# Nanobody mutations against the molybdopterin synthase sulfur carrier subunit

The target is the molybdopterin synthase sulfur carrier subunit from Bacillales.

Target sequence: MIKVLFFAGMQEAAGTSEMTWDRETVTVEEVRKHVQEVYPQLVQAGVVPVAVNEEFAGEEDPVQAGDTVAFIPPVSGG

Starting nanobody, numbered sequentially: QVQLVESGGGLVQAEGSLRLSCLVSGDIDFSAGMGWYRQAPGKQREFVARIRRSGSTQYADSVRGRFTISKDNSKKTLYLQMGSLQPEDTAVYYCRLHTPYSYWGQGTQVTVSS

A model of the two together, with the target as the first chain:
């Protein structure tokens, strides 16, 4: 199970704070695509930064069962 | 500005070794996680190894046991020690700083001949 977390506007648009995906190994890119398939209204899911287990990750990075993927909308300024 | 410069690539025979370096310059928190990635001709860039802010490491299955990632904070340098190199390891190798901004180096070519 991969756990996916949504915050702020993404949480509101999805209608939930989290979802799960029953996969063993995927990439961050594949997680983004899956989120967009399940929640087409999450237009920003293709571009917002993603953290895997609390560390920012790129599209190529592995995501494994037991990992938590958080979509983190950027916050401008300090 | 932040700049990453890879070096240490070259031509090496199969079963050989290379050590790649990635020098980070600029005003950035060097304690952030970093990683190595590679792109072979005609393929998408793939994950090779990462070292997290905590110091813990993760490797792609294809390189586990052969490659070692490490970081020297005093020199602002990320390393990749590559052993038991095979022709399939031929690629341009890139380092990346794990921040919300995608900072990549320009890459260093590694070519492994049989």
């Amino acid at each position: 199970m991969i756990k996916v977390l949504f915050f702020a506007g993404m949480q509101e648009a999805a209608g939930t704070s989290e979802m799960t995906w029953d996969r063993e190994t995927v990439t961050v890119e594949e997680v983004r695509k899956h989120v967009q398939e399940v929640y087409p209204q999450l237009v920003q899911a293709g571009v917002v930064p993603v953290a895997v287990n609390e560390e920012f990750a790129g599209e190529e990075d592995p995501v494994q069962a037991g990992d938590t993927v958080a979509f983190i909308p950027p916050v401008s300024g300090g | 500005q932040v700049q990453l410069v890879e070096s240490g690539g070259g031509l090496v025979q199969a079963e050989g070794s290379l050590r790649l370096s990635c020098l980070v310059s600029g005003d950035i928190d060097f304690s952030a996680g970093m990683g190595w990635y590679r792109q072979a001709p005609g393929k998408q860039r793939e994950f090779v190894a990462r070292i997290r802010r905590s110091g813990s490491t993760q490797y792609a299955d294809s390189v586990r046991g052969r490659f070692t990632i490490s970081k020297d904070n005093s020199k602002k340098t990320l390393y990749l020690q590559m052993g038991s190199l095979q022709p399939e390891d031929t690629a341009v190798y890139y380092c990346r700083l794990h921040t919300p901004y995608s900072y990549w180096g320009q890459g260093t070519q590694v070519t492994v001949s049989s």

All structures and binding outcomes here are computed predictions, not experimental measurements.

## G33Y, R50Y, P100S

This mutant brings a predicted loss in binding against the starting design, the first reference. In that design, the binder's G33 backbone hydrogen-bonds to target E55, R50 forms a salt bridge with target D61, and P100 rests on target P49 and F56. With all three changed, no reliable complex emerges.

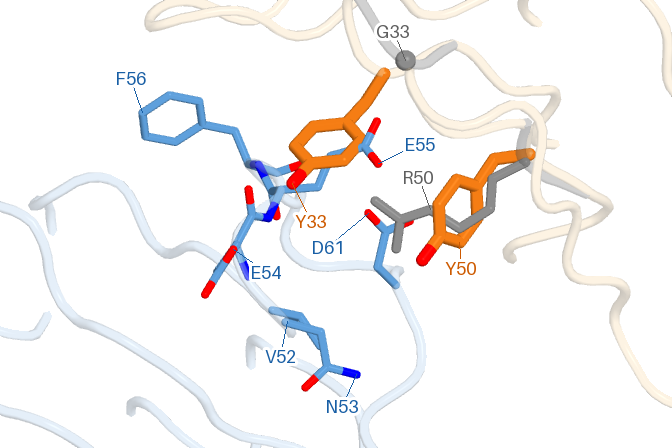
G33Y and R50Y overlaid on the reference pose near target E55, F56 and D61, with old side chains gray, new ones orange and target residues blue. In every panel, a dashed line is a polar contact in that particular model; some don't hold up in repeat predictions, and the text doesn't count them.

## R50N, R53K, H98Y

These mutations are predicted to reduce affinity. Asparagine cannot keep R50's salt bridge to target D61, and a larger ring replaces H98, which hydrogen-bonds to target E55. Binder R53 only grazes that glutamate. The mutant's own contacts are uncertain.

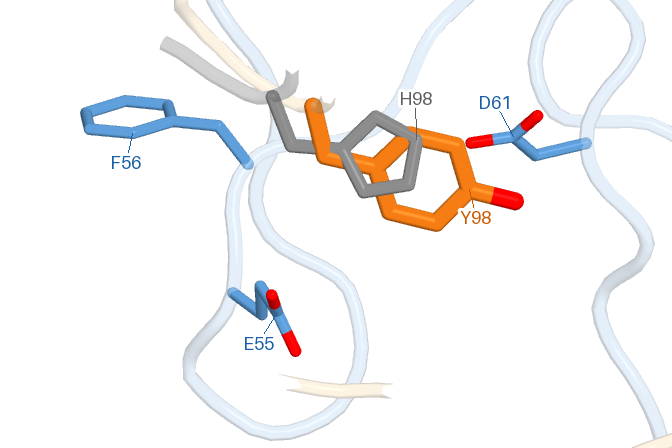
H98Y beside target E55, F56 and D61.

## R50N, H98F, T99N

In this mutant, modelled binding is weaker than in the reference, with no settled pose. The charge facing target D61 is again removed, and phenylalanine has no polar group to offer target E55. Binder T99 only brushes target F56, so it may matter less.

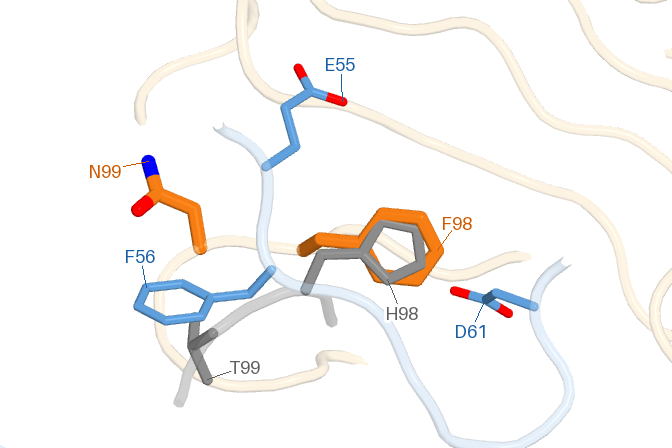
H98F and T99N near target E55, F56 and D61.

## I51D, R53W, T99I

The expected effect on affinity is detrimental. Binder I51 and R53 hardly reach target E55, and T99 is just as marginal at target F56. These contacts do not explain the loss, and the mutant cannot be placed reliably.

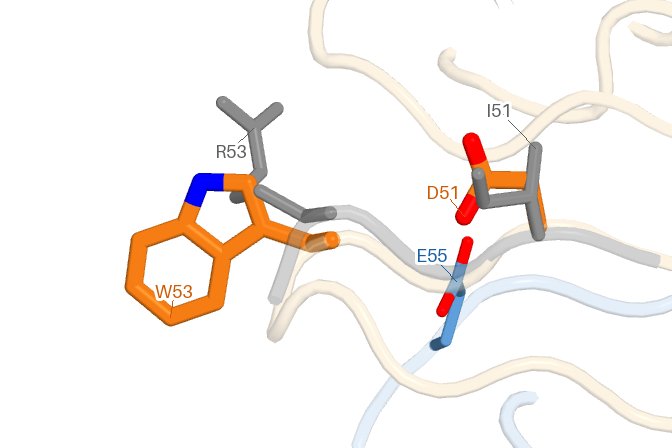
R53W and I51D overlaid on the reference pose near target E55.

## G33P

This single mutation gives a predicted loss in binding and leaves the pose unresolved. Binder G33, in CDR1, uses its backbone to hydrogen-bond to target E55. Proline lacks an amide hydrogen and restricts the backbone, either of which could disrupt that bond.

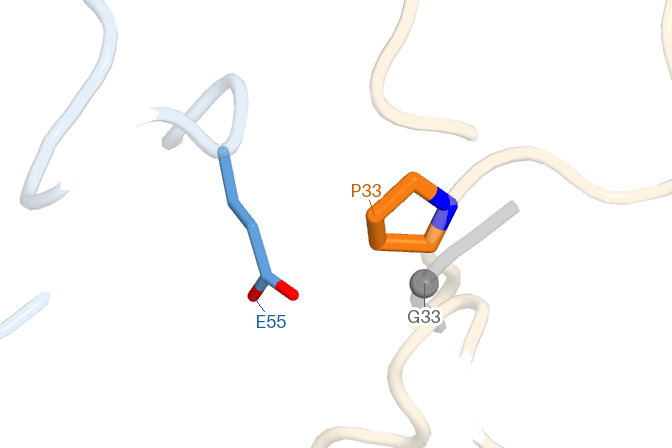
G33P beside target E55.

## R50K

R50K is predicted to be roughly affinity-neutral and is not carried forward. Lysine keeps the salt bridge from CDR2 to target D61, although binder R45 stops packing against target E60. The positive charge appears to matter more here than arginine's particular shape.

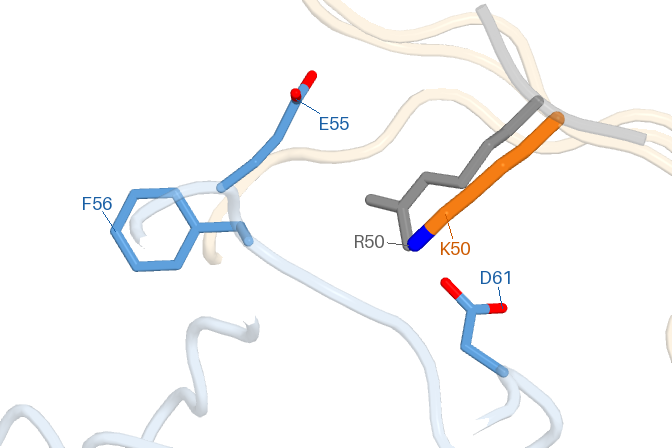
R50K with target E55, F56 and D61.

## R52L, R96F, P100T

Computed binding is weaker than in the reference, where R52 lies against target E55, R96 skims target A57, G58 and D61, and P100 meets target P49 and F56. Removing two arginines near an acidic surface plausibly costs attraction, but there is no dependable pose to check.

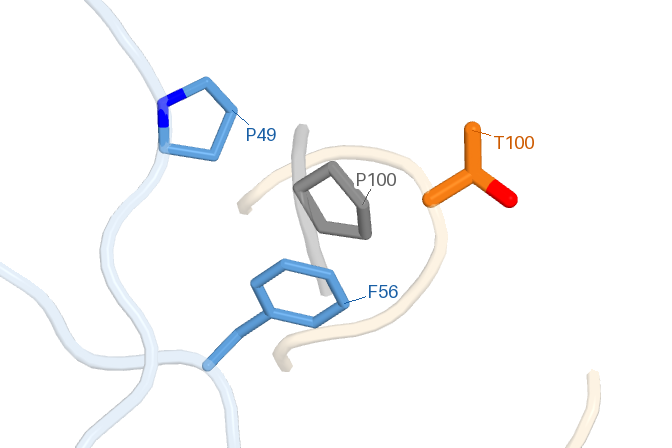
P100T superposed on the reference pose by target P49 and F56.

## R50Y, H98F, P100L

The predicted effect is detrimental, and the binding geometry is unclear. The binder gives up the charge paired with target D61, the histidine bonded to target E55 and the proline against target P49 and F56. The more hydrophobic replacements may leave both carboxylates poorly partnered.

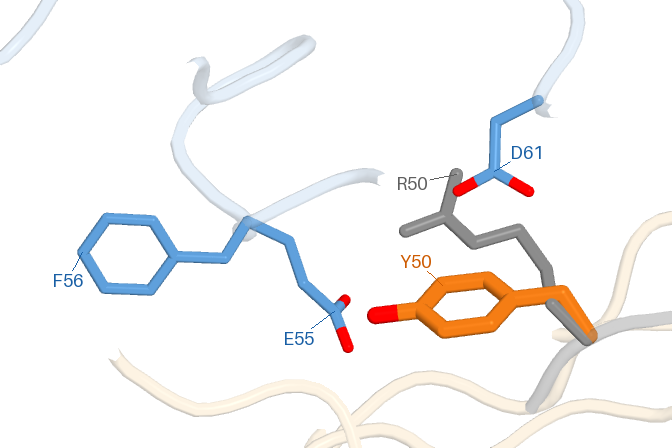
R50Y superposed on the reference pose by target E55, F56 and D61.

## G33T

The computed consequence for binding is a loss, with no trustworthy pose. Unlike proline, threonine retains a backbone amide hydrogen that could bond to target E55. Its branching close to the backbone may instead crowd the site or reshape the loop.

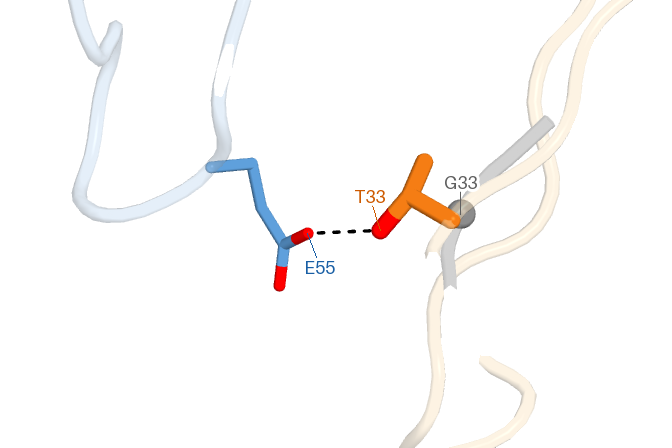
G33T beside target E55.

## G33S, R52M, P100I

This combination is predicted to lower affinity, so the starting design remains the reference. It alters two binder contacts with target E55, removing a positive charge at one, and replaces the proline on target P49 and F56. The new contacts are undetermined, and no single mutation can be blamed.

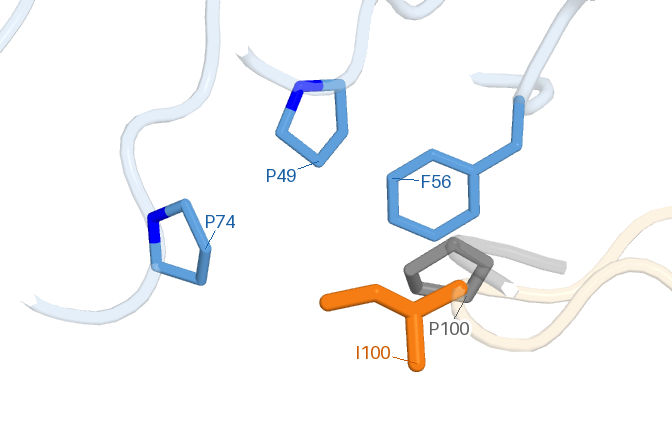
P100I near target P49, F56 and P74.

## I51L, P100Y

Modelled binding is stronger, and this mutant becomes the reference. Y100, in CDR3, keeps proline's contacts with target P49 and F56 and extends to P74. A broad aromatic ring plausibly covers this nonpolar patch better than the smaller residues tried there. Binder L51 makes no lasting target contact, though an indirect contribution is possible, and binder R52 loses its packing against target E55.

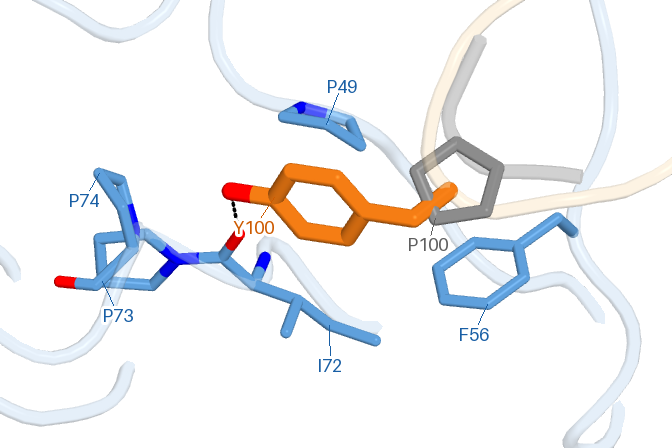
P100Y with target P49, F56, I72, P73 and P74.

## G33R, R50I, R52H

The expected effect on affinity is beneficial, and all three mutations are kept. In the reference, binder G33 and R52 now only graze target E55. R33 forms salt bridges with target E55 and D61 and lies against E55 and A57. I50 trades the old salt bridge for packing against target D61 and P62, while H52 both contacts and hydrogen-bonds to target E55.

Elsewhere, binder H98 gains packing against target F56 and A57, and binder F47 loses contact with target D61. R33 seems to take over the charge pairing from position 50, a compensation missing from the earlier mutants that neutralised R50.

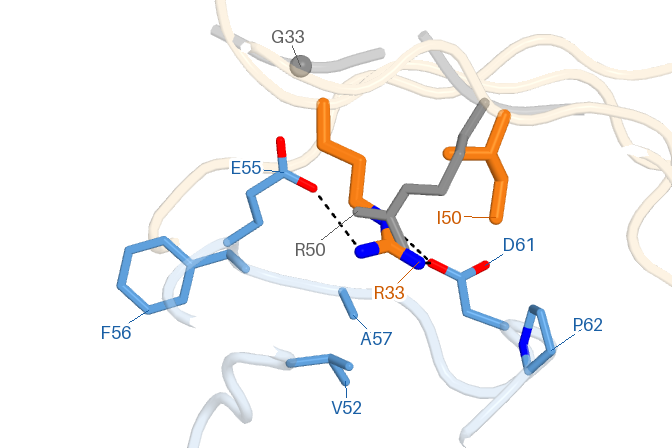
G33R and R50I among target E55, A57, D61 and P62.

## H98G

This mutation yields a predicted gain in binding and joins the reference. Histidine's packing against target F56 and A57 shrinks to a slight touch on F56. Binder R96 now rests on target A57 and hydrogen-bonds to its backbone, giving up a salt bridge with target E60. Removing the ring may free space or let CDR3 settle differently: a side chain that makes contacts is not necessarily helping.

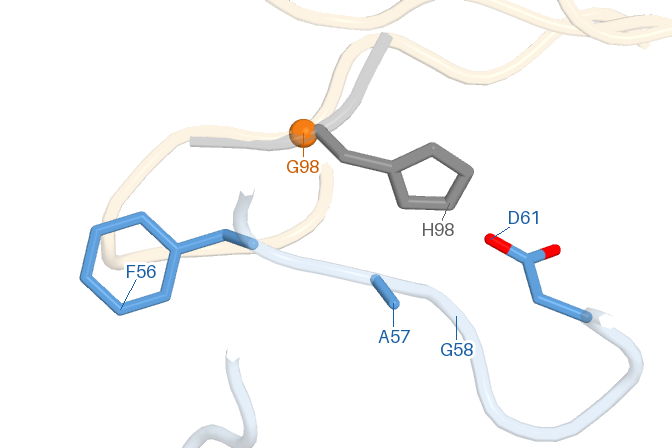
H98G near target F56, A57, G58 and D61.

## R96Y, G98Y, T99F

This set is predicted to reduce affinity sharply and is dropped. It removes the arginine that engages target A57 and G58, and adds rings at two binder positions that only skim target F56. No credible pose results. Crowding is a likely cause, consistent with the benefit of glycine at 98.

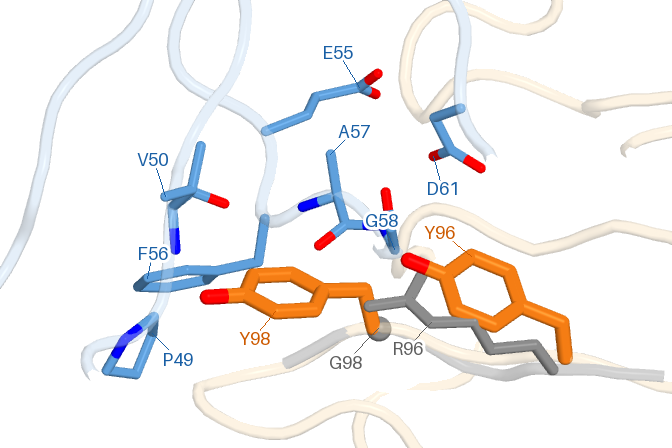
R96Y and G98Y overlaid on the reference pose near target F56, A57, G58 and D61.

## A32Y, R53K, S102G

Computed binding is stronger, making this mutant the reference. K53 retains the backbone hydrogen bond to target E55 and adds packing against it. Binder positions 32 and 102 have no persistent target contact before or after.

Binder Y100 gains contact with target I72, and Y101 with target P49. Meanwhile R33 and R96 lose their hold on target A57, including R96's hydrogen bond. Glycine at 102 might help CDR3 lean toward the nonpolar patch, but the three contributions cannot be separated.

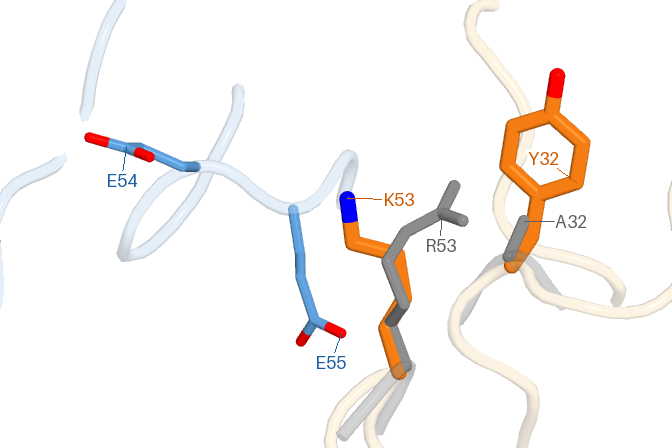
R53K and A32Y with target E54 and E55.

## R33S, G98H, Y100E

The predicted effect on affinity is detrimental, and the reference stands. S33 still touches target E55 but loses the salt bridges to E55 and D61. E100 keeps contact with target P49 and F56, yet lacks tyrosine's packing against I72 and P74 and its hydrogen bond to the I72 backbone.

H98 packs against target F56 and A57 and hydrogen-bonds to D61, apparently without making up the difference. Binder F47 gains packing against target E60 as R45 loses it, and binder I50 slips off target D61.

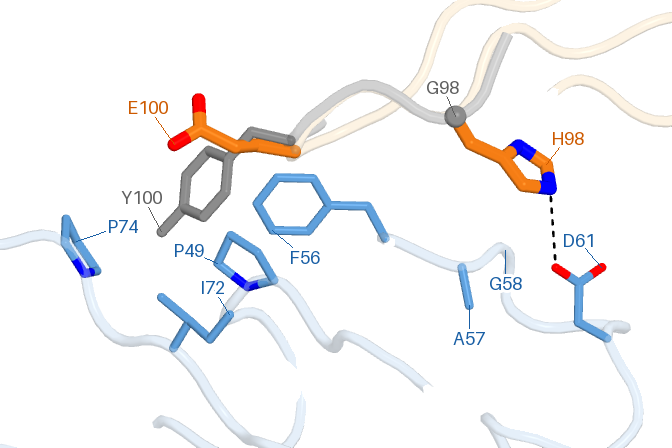
Y100E and G98H among target P49, F56, A57, D61, I72 and P74.

## A32Y, G33R, R50I, I51L, R52H, R53K, H98G, P100Y, S102G

These mutations together make the best design, predicted to bind far better than the starting nanobody, with a confidently modelled interface.

Final sequence: QVQLVESGGGLVQAEGSLRLSCLVSGDIDFSYRMGWYRQAPGKQREFVAILHKSGSTQYADSVRGRFTISKDNSKKTLYLQMGSLQPEDTAVYYCRLGTYYGYWGQGTQVTVSS

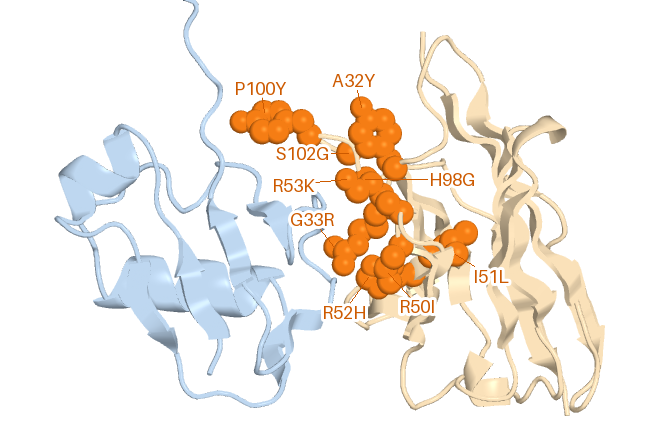
The whole final complex, with the target pale blue, the binder pale orange and side chains that differ from the start as orange spheres.

The predictions favor a binder that meets target E55 and D61 with positive charge. Arginine at binder position 33 reaches both, supported by hydrogen bonds from H52 and the K53 backbone to E55, and by nonpolar I50 against D61. They also favor tyrosine at binder position 100, spanning target P49, F56, I72 and P74, with Y101 alongside and glycine at 98.

The binder's framework supplies the rest: Y37 hydrogen-bonds to target D61, R45 pairs with target E60, and aromatic W104 and F47 rest on target E60 and P62 respectively.

The predictions disfavor leaving target D61 without a positive partner, proline or threonine at binder position 33, and rings at 98. Smaller or acidic residues at 100 and aromatic residues at 96 also look unfavorable, although they appear only alongside other mutations.